# Designing a minibinder for an ASCH domain-containing protein

The target is an ASCH domain-containing protein from Erwiniaceae.

Target sequence: MQYLEIVPRLIPAVRNGTKRHTIRWQEGAVRCGPLTYINQQDPSERLVVWVTEVKTMSLSQAADYLGMSAEWPDPIMLAGMREHYPAIELDSAVVIIHHLSPAATQARFDAGDV

Starting binder: SEEAIRRMLEMDDDSFLIAAAVFRAMVRRGEIFGDVKGNPELLQELEAKIEELAEKDPKYRSVEDIQ

All structures and binding effects here are computed predictions, not laboratory measurements.

## Round 1

Binder I18, in helix 2, rests against target P75, L78 and A79, while binder S62, in helix 4, hydrogen-bonds to the target's E71 backbone. After I18L+S62A, how well should the design bind?

Prediction: Probably less well than before. No reliable binding arrangement emerges, and either swap could be responsible. The starting design remains the current lead.

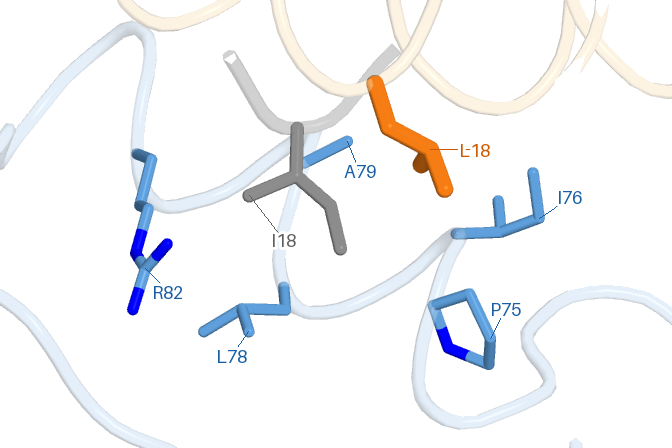
I18L near target P75, L78 and A79, with the old side chain gray, the new one orange and target residues blue. In every panel, a dashed line is a polar contact in that particular model; the text goes by what most predictions agree on, which may be fewer bonds.

## Round 2

Binder D65, in helix 4, only grazes target L10 and W72. Does D65K gain or lose predicted affinity?

Prediction: It loses affinity and is dropped. The complex cannot be modelled with confidence. Charge reversal may matter, but those faint contacts do not explain the loss.

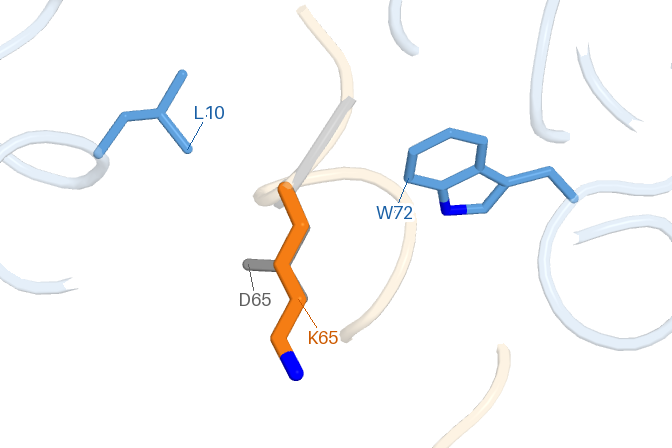
D65K beside target L10 and W72.

## Round 3

Binder A21, in helix 2, nestles against target A79, R82 and E83; binder E64's backbone hydrogen-bonds to target R9. How does A21S+E64L affect computed binding strength?

Prediction: It is essentially unaffected, so the current lead stays. Serine hydrogen-bonds to the target's A79 backbone but loses R82. Leucine keeps the backbone bond, which needs no particular side chain, and leans on target R9.

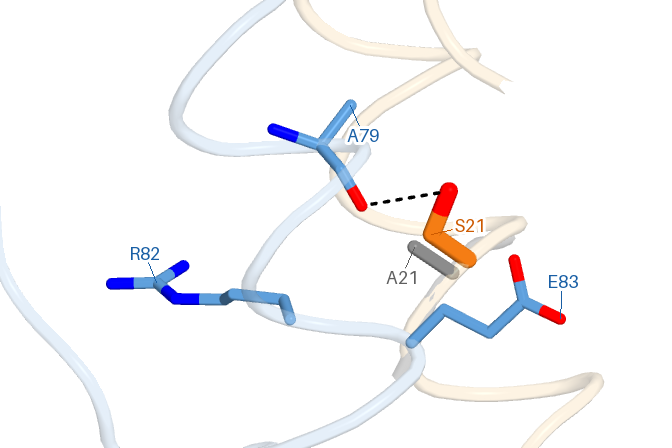
A21S among target A79, R82 and E83.

## Round 4

Binder R24 brushes target E83, and binder V63 sits against target I76 and A79. If only predicted improvements merit the budget, does R24E+V63L qualify?

Prediction: It does not; binding falls sharply, with no dependable placement. Glutamate might repel target E83, or leucine might crowd the target helix.

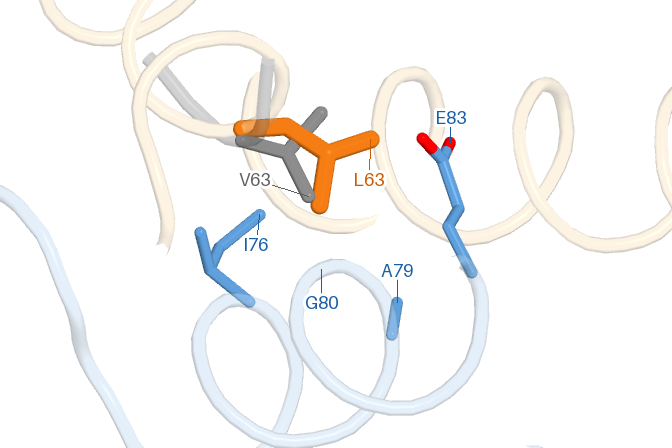
V63L near target I76, A79, G80 and E83.

## Round 5

Binder V22, in helix 2, presses on target R82 and P86. What does V22G do to modelled recognition?

Prediction: Recognition improves greatly, making this the current lead. Glycine hardly reaches either residue, but binder M26 now meets target P86. Although glycine usually destabilizes helices, removing bulk here may let the helix settle more favorably.

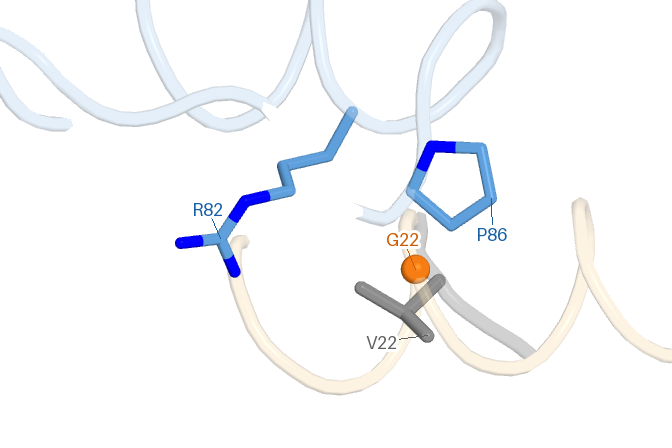
V22G beside target R82 and P86.

## Round 6

Binder A54, in helix 3, has no lasting target contact, whereas binder V63 touches target I76 and A79. How well should A54M+V63A bind?

Prediction: Probably about as well as the current lead, which stays. Methionine also makes no stable contact, and alanine just skims target I76 and G80, suggesting that valine's packing is dispensable.

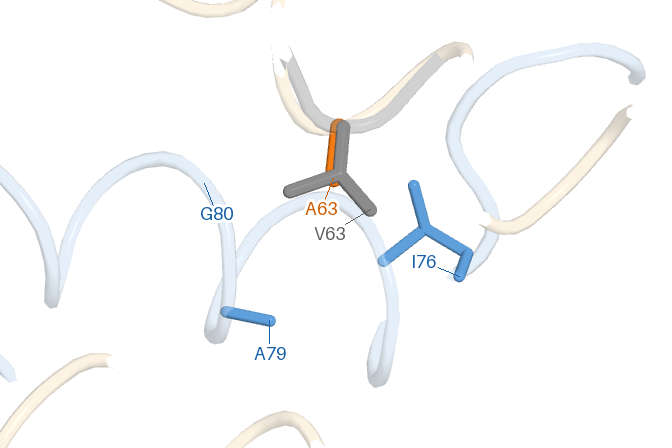
V63A near target I76, A79 and G80.

## Round 7

Binder R29 lies against target P86, and binder E64 bonds through its backbone to target R9. Does predicted affinity rise or fall with R29I+E64D?

Prediction: It falls steeply, and the pair is discarded. Isoleucine scarcely reaches P86. Aspartate keeps the R9 bond but sits near the like-charged target E83, which loses a salt bridge to binder R28. Both swaps could contribute.

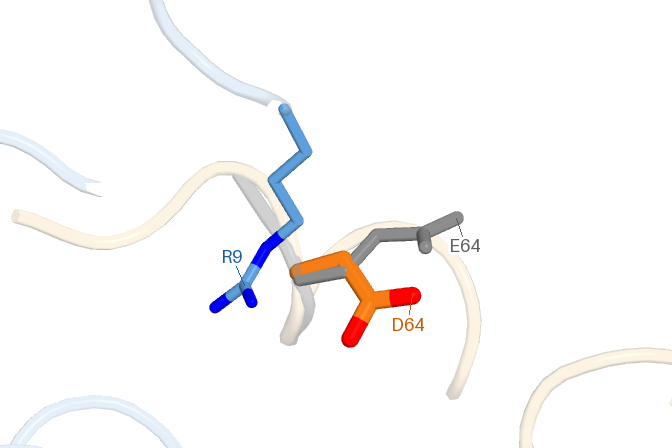
E64D beside target R9.

## Round 8

Binder M26 contacts target P86, and binder S62 hydrogen-bonds to the target's E71 backbone. What is the computed impact of M26R+S62A?

Prediction: Binding strength increases, and both swaps join V22G in the current lead. Arginine still packs against P86, alanine only brushes target E71, W72 and I76, and binder K59 leaves I76. These contacts do not explain the gain, and neither swap can be credited alone.

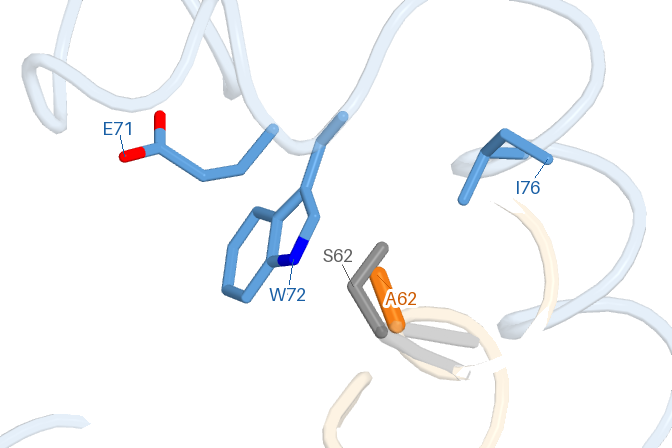
S62A near target E71, W72 and I76.

## Round 9

Binder D14 touches target P75, while binder A21 fits against target A79, R82 and E83. Does D14N+A21V qualify as a predicted improvement?

Prediction: No; binding drops heavily. Asparagine retains P75, but valine keeps only E83, and binder R28 loses its hydrogen bond to that residue's backbone. Branched valine may be too bulky where serine seemed to fit, though D14N could share the blame.

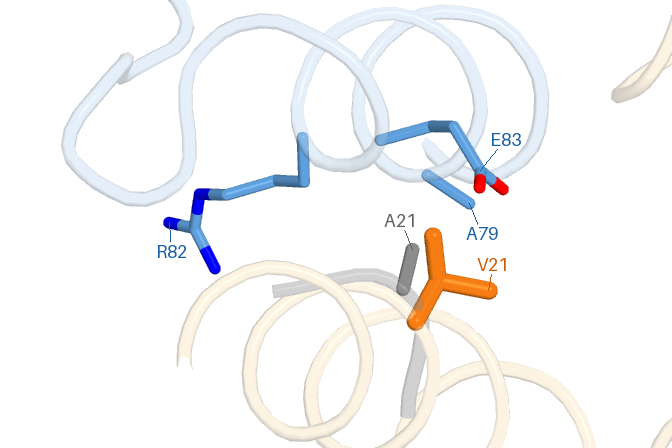
A21V among target A79, R82 and E83.

## Round 10

Binder R29, in helix 2, now hydrogen-bonds to the target's H84 backbone besides resting on P86. How does R29G affect modelled recognition?

Prediction: Recognition suffers badly, so arginine stays. Glycine holds no lasting contact, which suggests that this position needs a side chain able to reach the target.

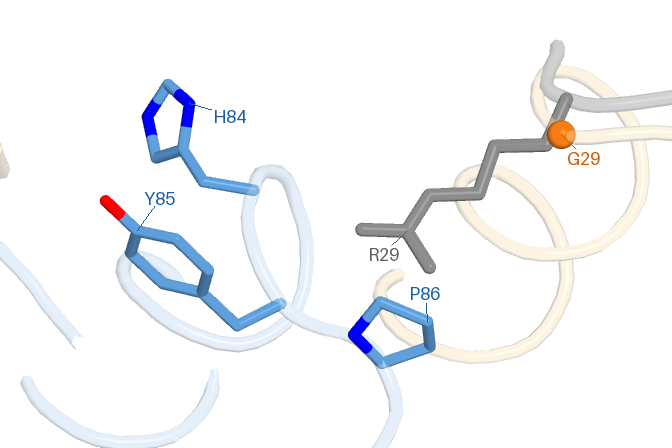
R29G near target H84, Y85 and P86.

## Round 11

Binder L17 touches target A79, and binder I18 spans target P75, L78, A79 and R82. After L17F+I18V, how well should the design bind?

Prediction: Probably less well, so neither swap is kept. Phenylalanine retains A79, but binder V18 and A21 both lose target R82. Minor packing gains in helix 4 apparently do not compensate; the cause remains uncertain.

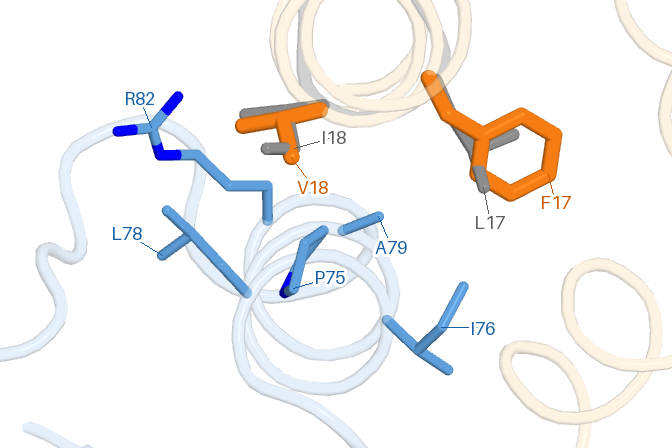
L17F and I18V near target P75, L78, A79 and R82.

## Round 12

Binder R29 engages the target's H84 backbone and P86 ring. Does R29W gain or lose predicted affinity?

Prediction: It loses a great deal and is set aside. Tryptophan still packs against P86 but lacks the hydrogen bond and positive charge. Covering the proline seems insufficient.

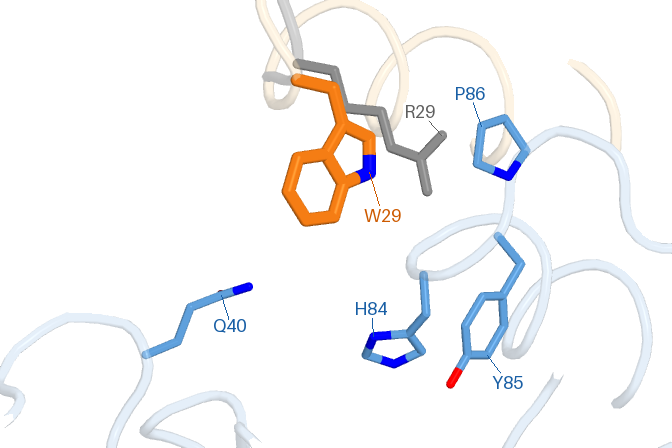
R29W near target H84, Y85 and P86.

## Round 13

With binder R29 still touching target H84 and P86, what is the impact of R29K on computed binding strength?

Prediction: It is about unchanged, and the current lead stands. Lysine keeps P86 without the H84 bond. That bond therefore looks optional; a long, flexible, positive side chain is probably what counts.

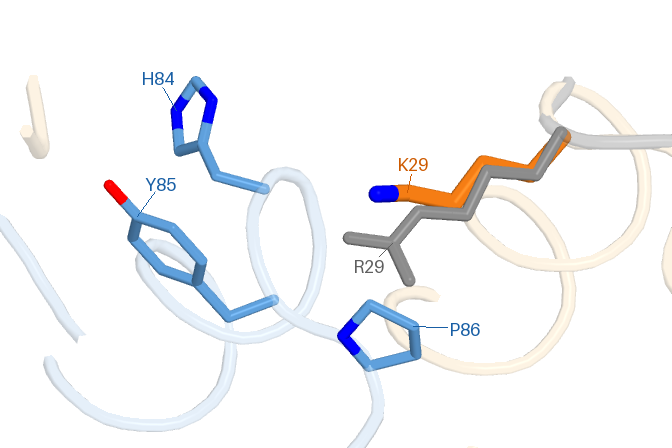
R29K near target H84, Y85 and P86.

## Round 14

In the current lead, binder R24 forms a salt bridge with target E83. Does R24K earn a place on predicted binding?

Prediction: It does not; binding goes down. Lysine only grazes E83, and binder R28 loses its own salt bridge there. Charge alone seems inadequate, so arginine's reach and broad, hydrogen-bonding tip probably matter.

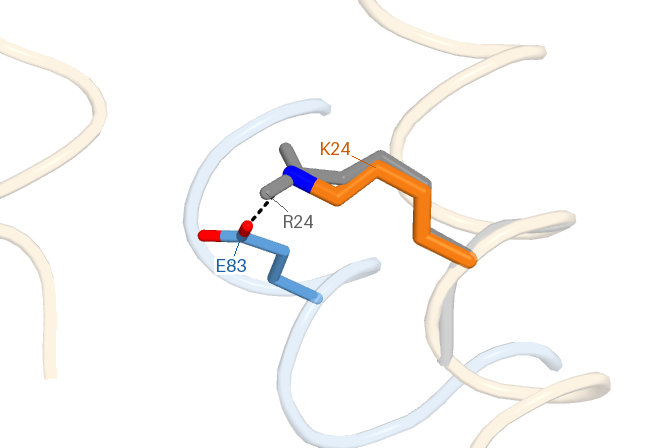
R24K beside target E83.

## Round 15

Binder I18 contacts target P75, L78, A79 and R82; binder V63 contacts target I76 and A79. How does modelled recognition respond to I18V+V63A?

Prediction: It looks essentially the same, and the current lead is retained. Valine gives up only R82, while alanine makes glancing contacts. This tolerance hints that L17F caused the loss in round 11, although it was not tested alone.

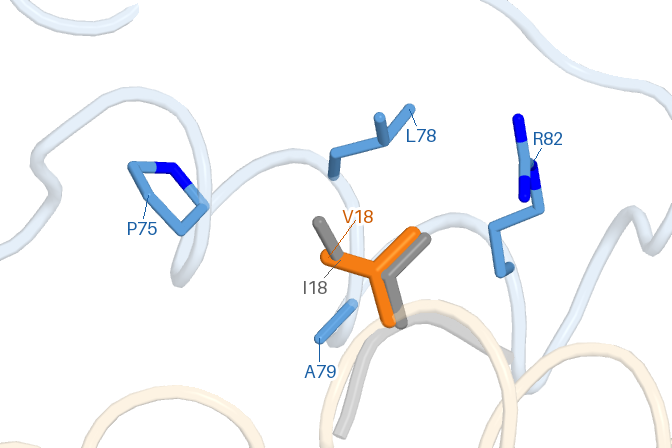
I18V near target P75, L78, A79 and R82.

## Round 16

Binder A25, in helix 2, lies against target E83 and P86. How well should A25V bind?

Prediction: Probably far less well, so alanine stays. Valine loses P86, and binder R28 no longer hydrogen-bonds to the target's E83 backbone. The extra bulk likely pushes the helix out of position.

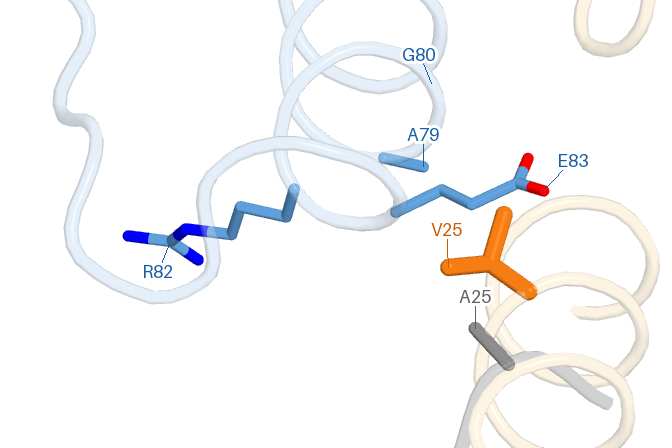
A25V near target A79, R82 and E83, with the old binder overlaid on the new pose.

## Round 17

Binder I18 covers target P75, L78, A79 and R82. Does I18L alone raise or lower predicted affinity?

Prediction: It lowers it severely, leaving no trustworthy complex, and is rejected. Leucine matches isoleucine in size but branches farther from the backbone. Since valine seems tolerated, this patch probably prefers branching at the first side-chain carbon.

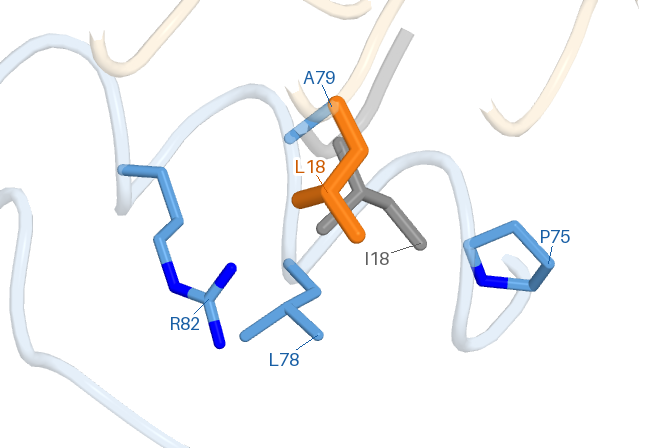
I18L near target P75, L78, A79 and R82.

## Round 18

Binder G22 lightly touches target R82 and P86, while binder R28 holds target E83 by a salt bridge and a hydrogen bond to its backbone. What does G22E+R28N do to computed binding strength?

Prediction: It decreases sharply, with no convincing binding arrangement, so the current lead stays. Glutamate restores bulk where removing it helped, and asparagine is short and uncharged. Either could account for the loss.

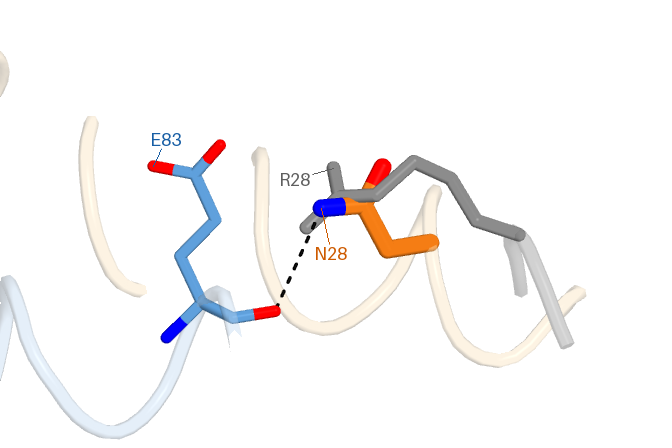
R28N beside target E83.

## What this target wants

The best design overall carries V22G+M26R+S62A. Its interface is confidently modelled, and its predicted binding is far better than the starting design's.

Final binder: SEEAIRRMLEMDDDSFLIAAAGFRARVRRGEIFGDVKGNPELLQELEAKIEELAEKDPKYRAVEDIQ

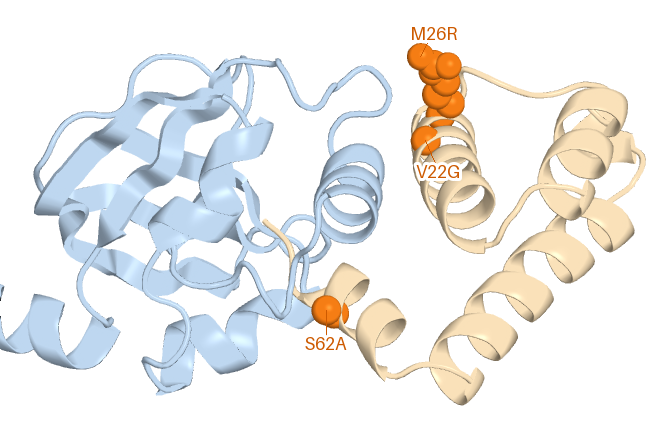
The final complex, with the target pale blue, the binder pale orange and side chains that differ from the start as orange spheres.

The predictions favor binder helix 2 lying close against the target's P75 to P86 stretch. That means glycine at binder position 22, small residues at 21 and 25, and isoleucine, or perhaps valine, at 18. They also favor arginines at binder 24 and 28 facing target E83, and arginine or lysine at 29 beside target P86. R26 and A62 are supported only as a pair.

At the binder's tail, I66 packs among target W72, I76, M77, G80 and M81, and Q67 hydrogen-bonds to target K19, T22, I23 and Y85. Neither was varied, so their preferences remain unknown.

The predictions argue against binder swaps to leucine at 18, valine at 22 or 25, lysine at 24 or 65, and glycine or tryptophan at 29. Extra bulk at 17, 21 or 63 is also suspect, though it was tried only in paired swaps.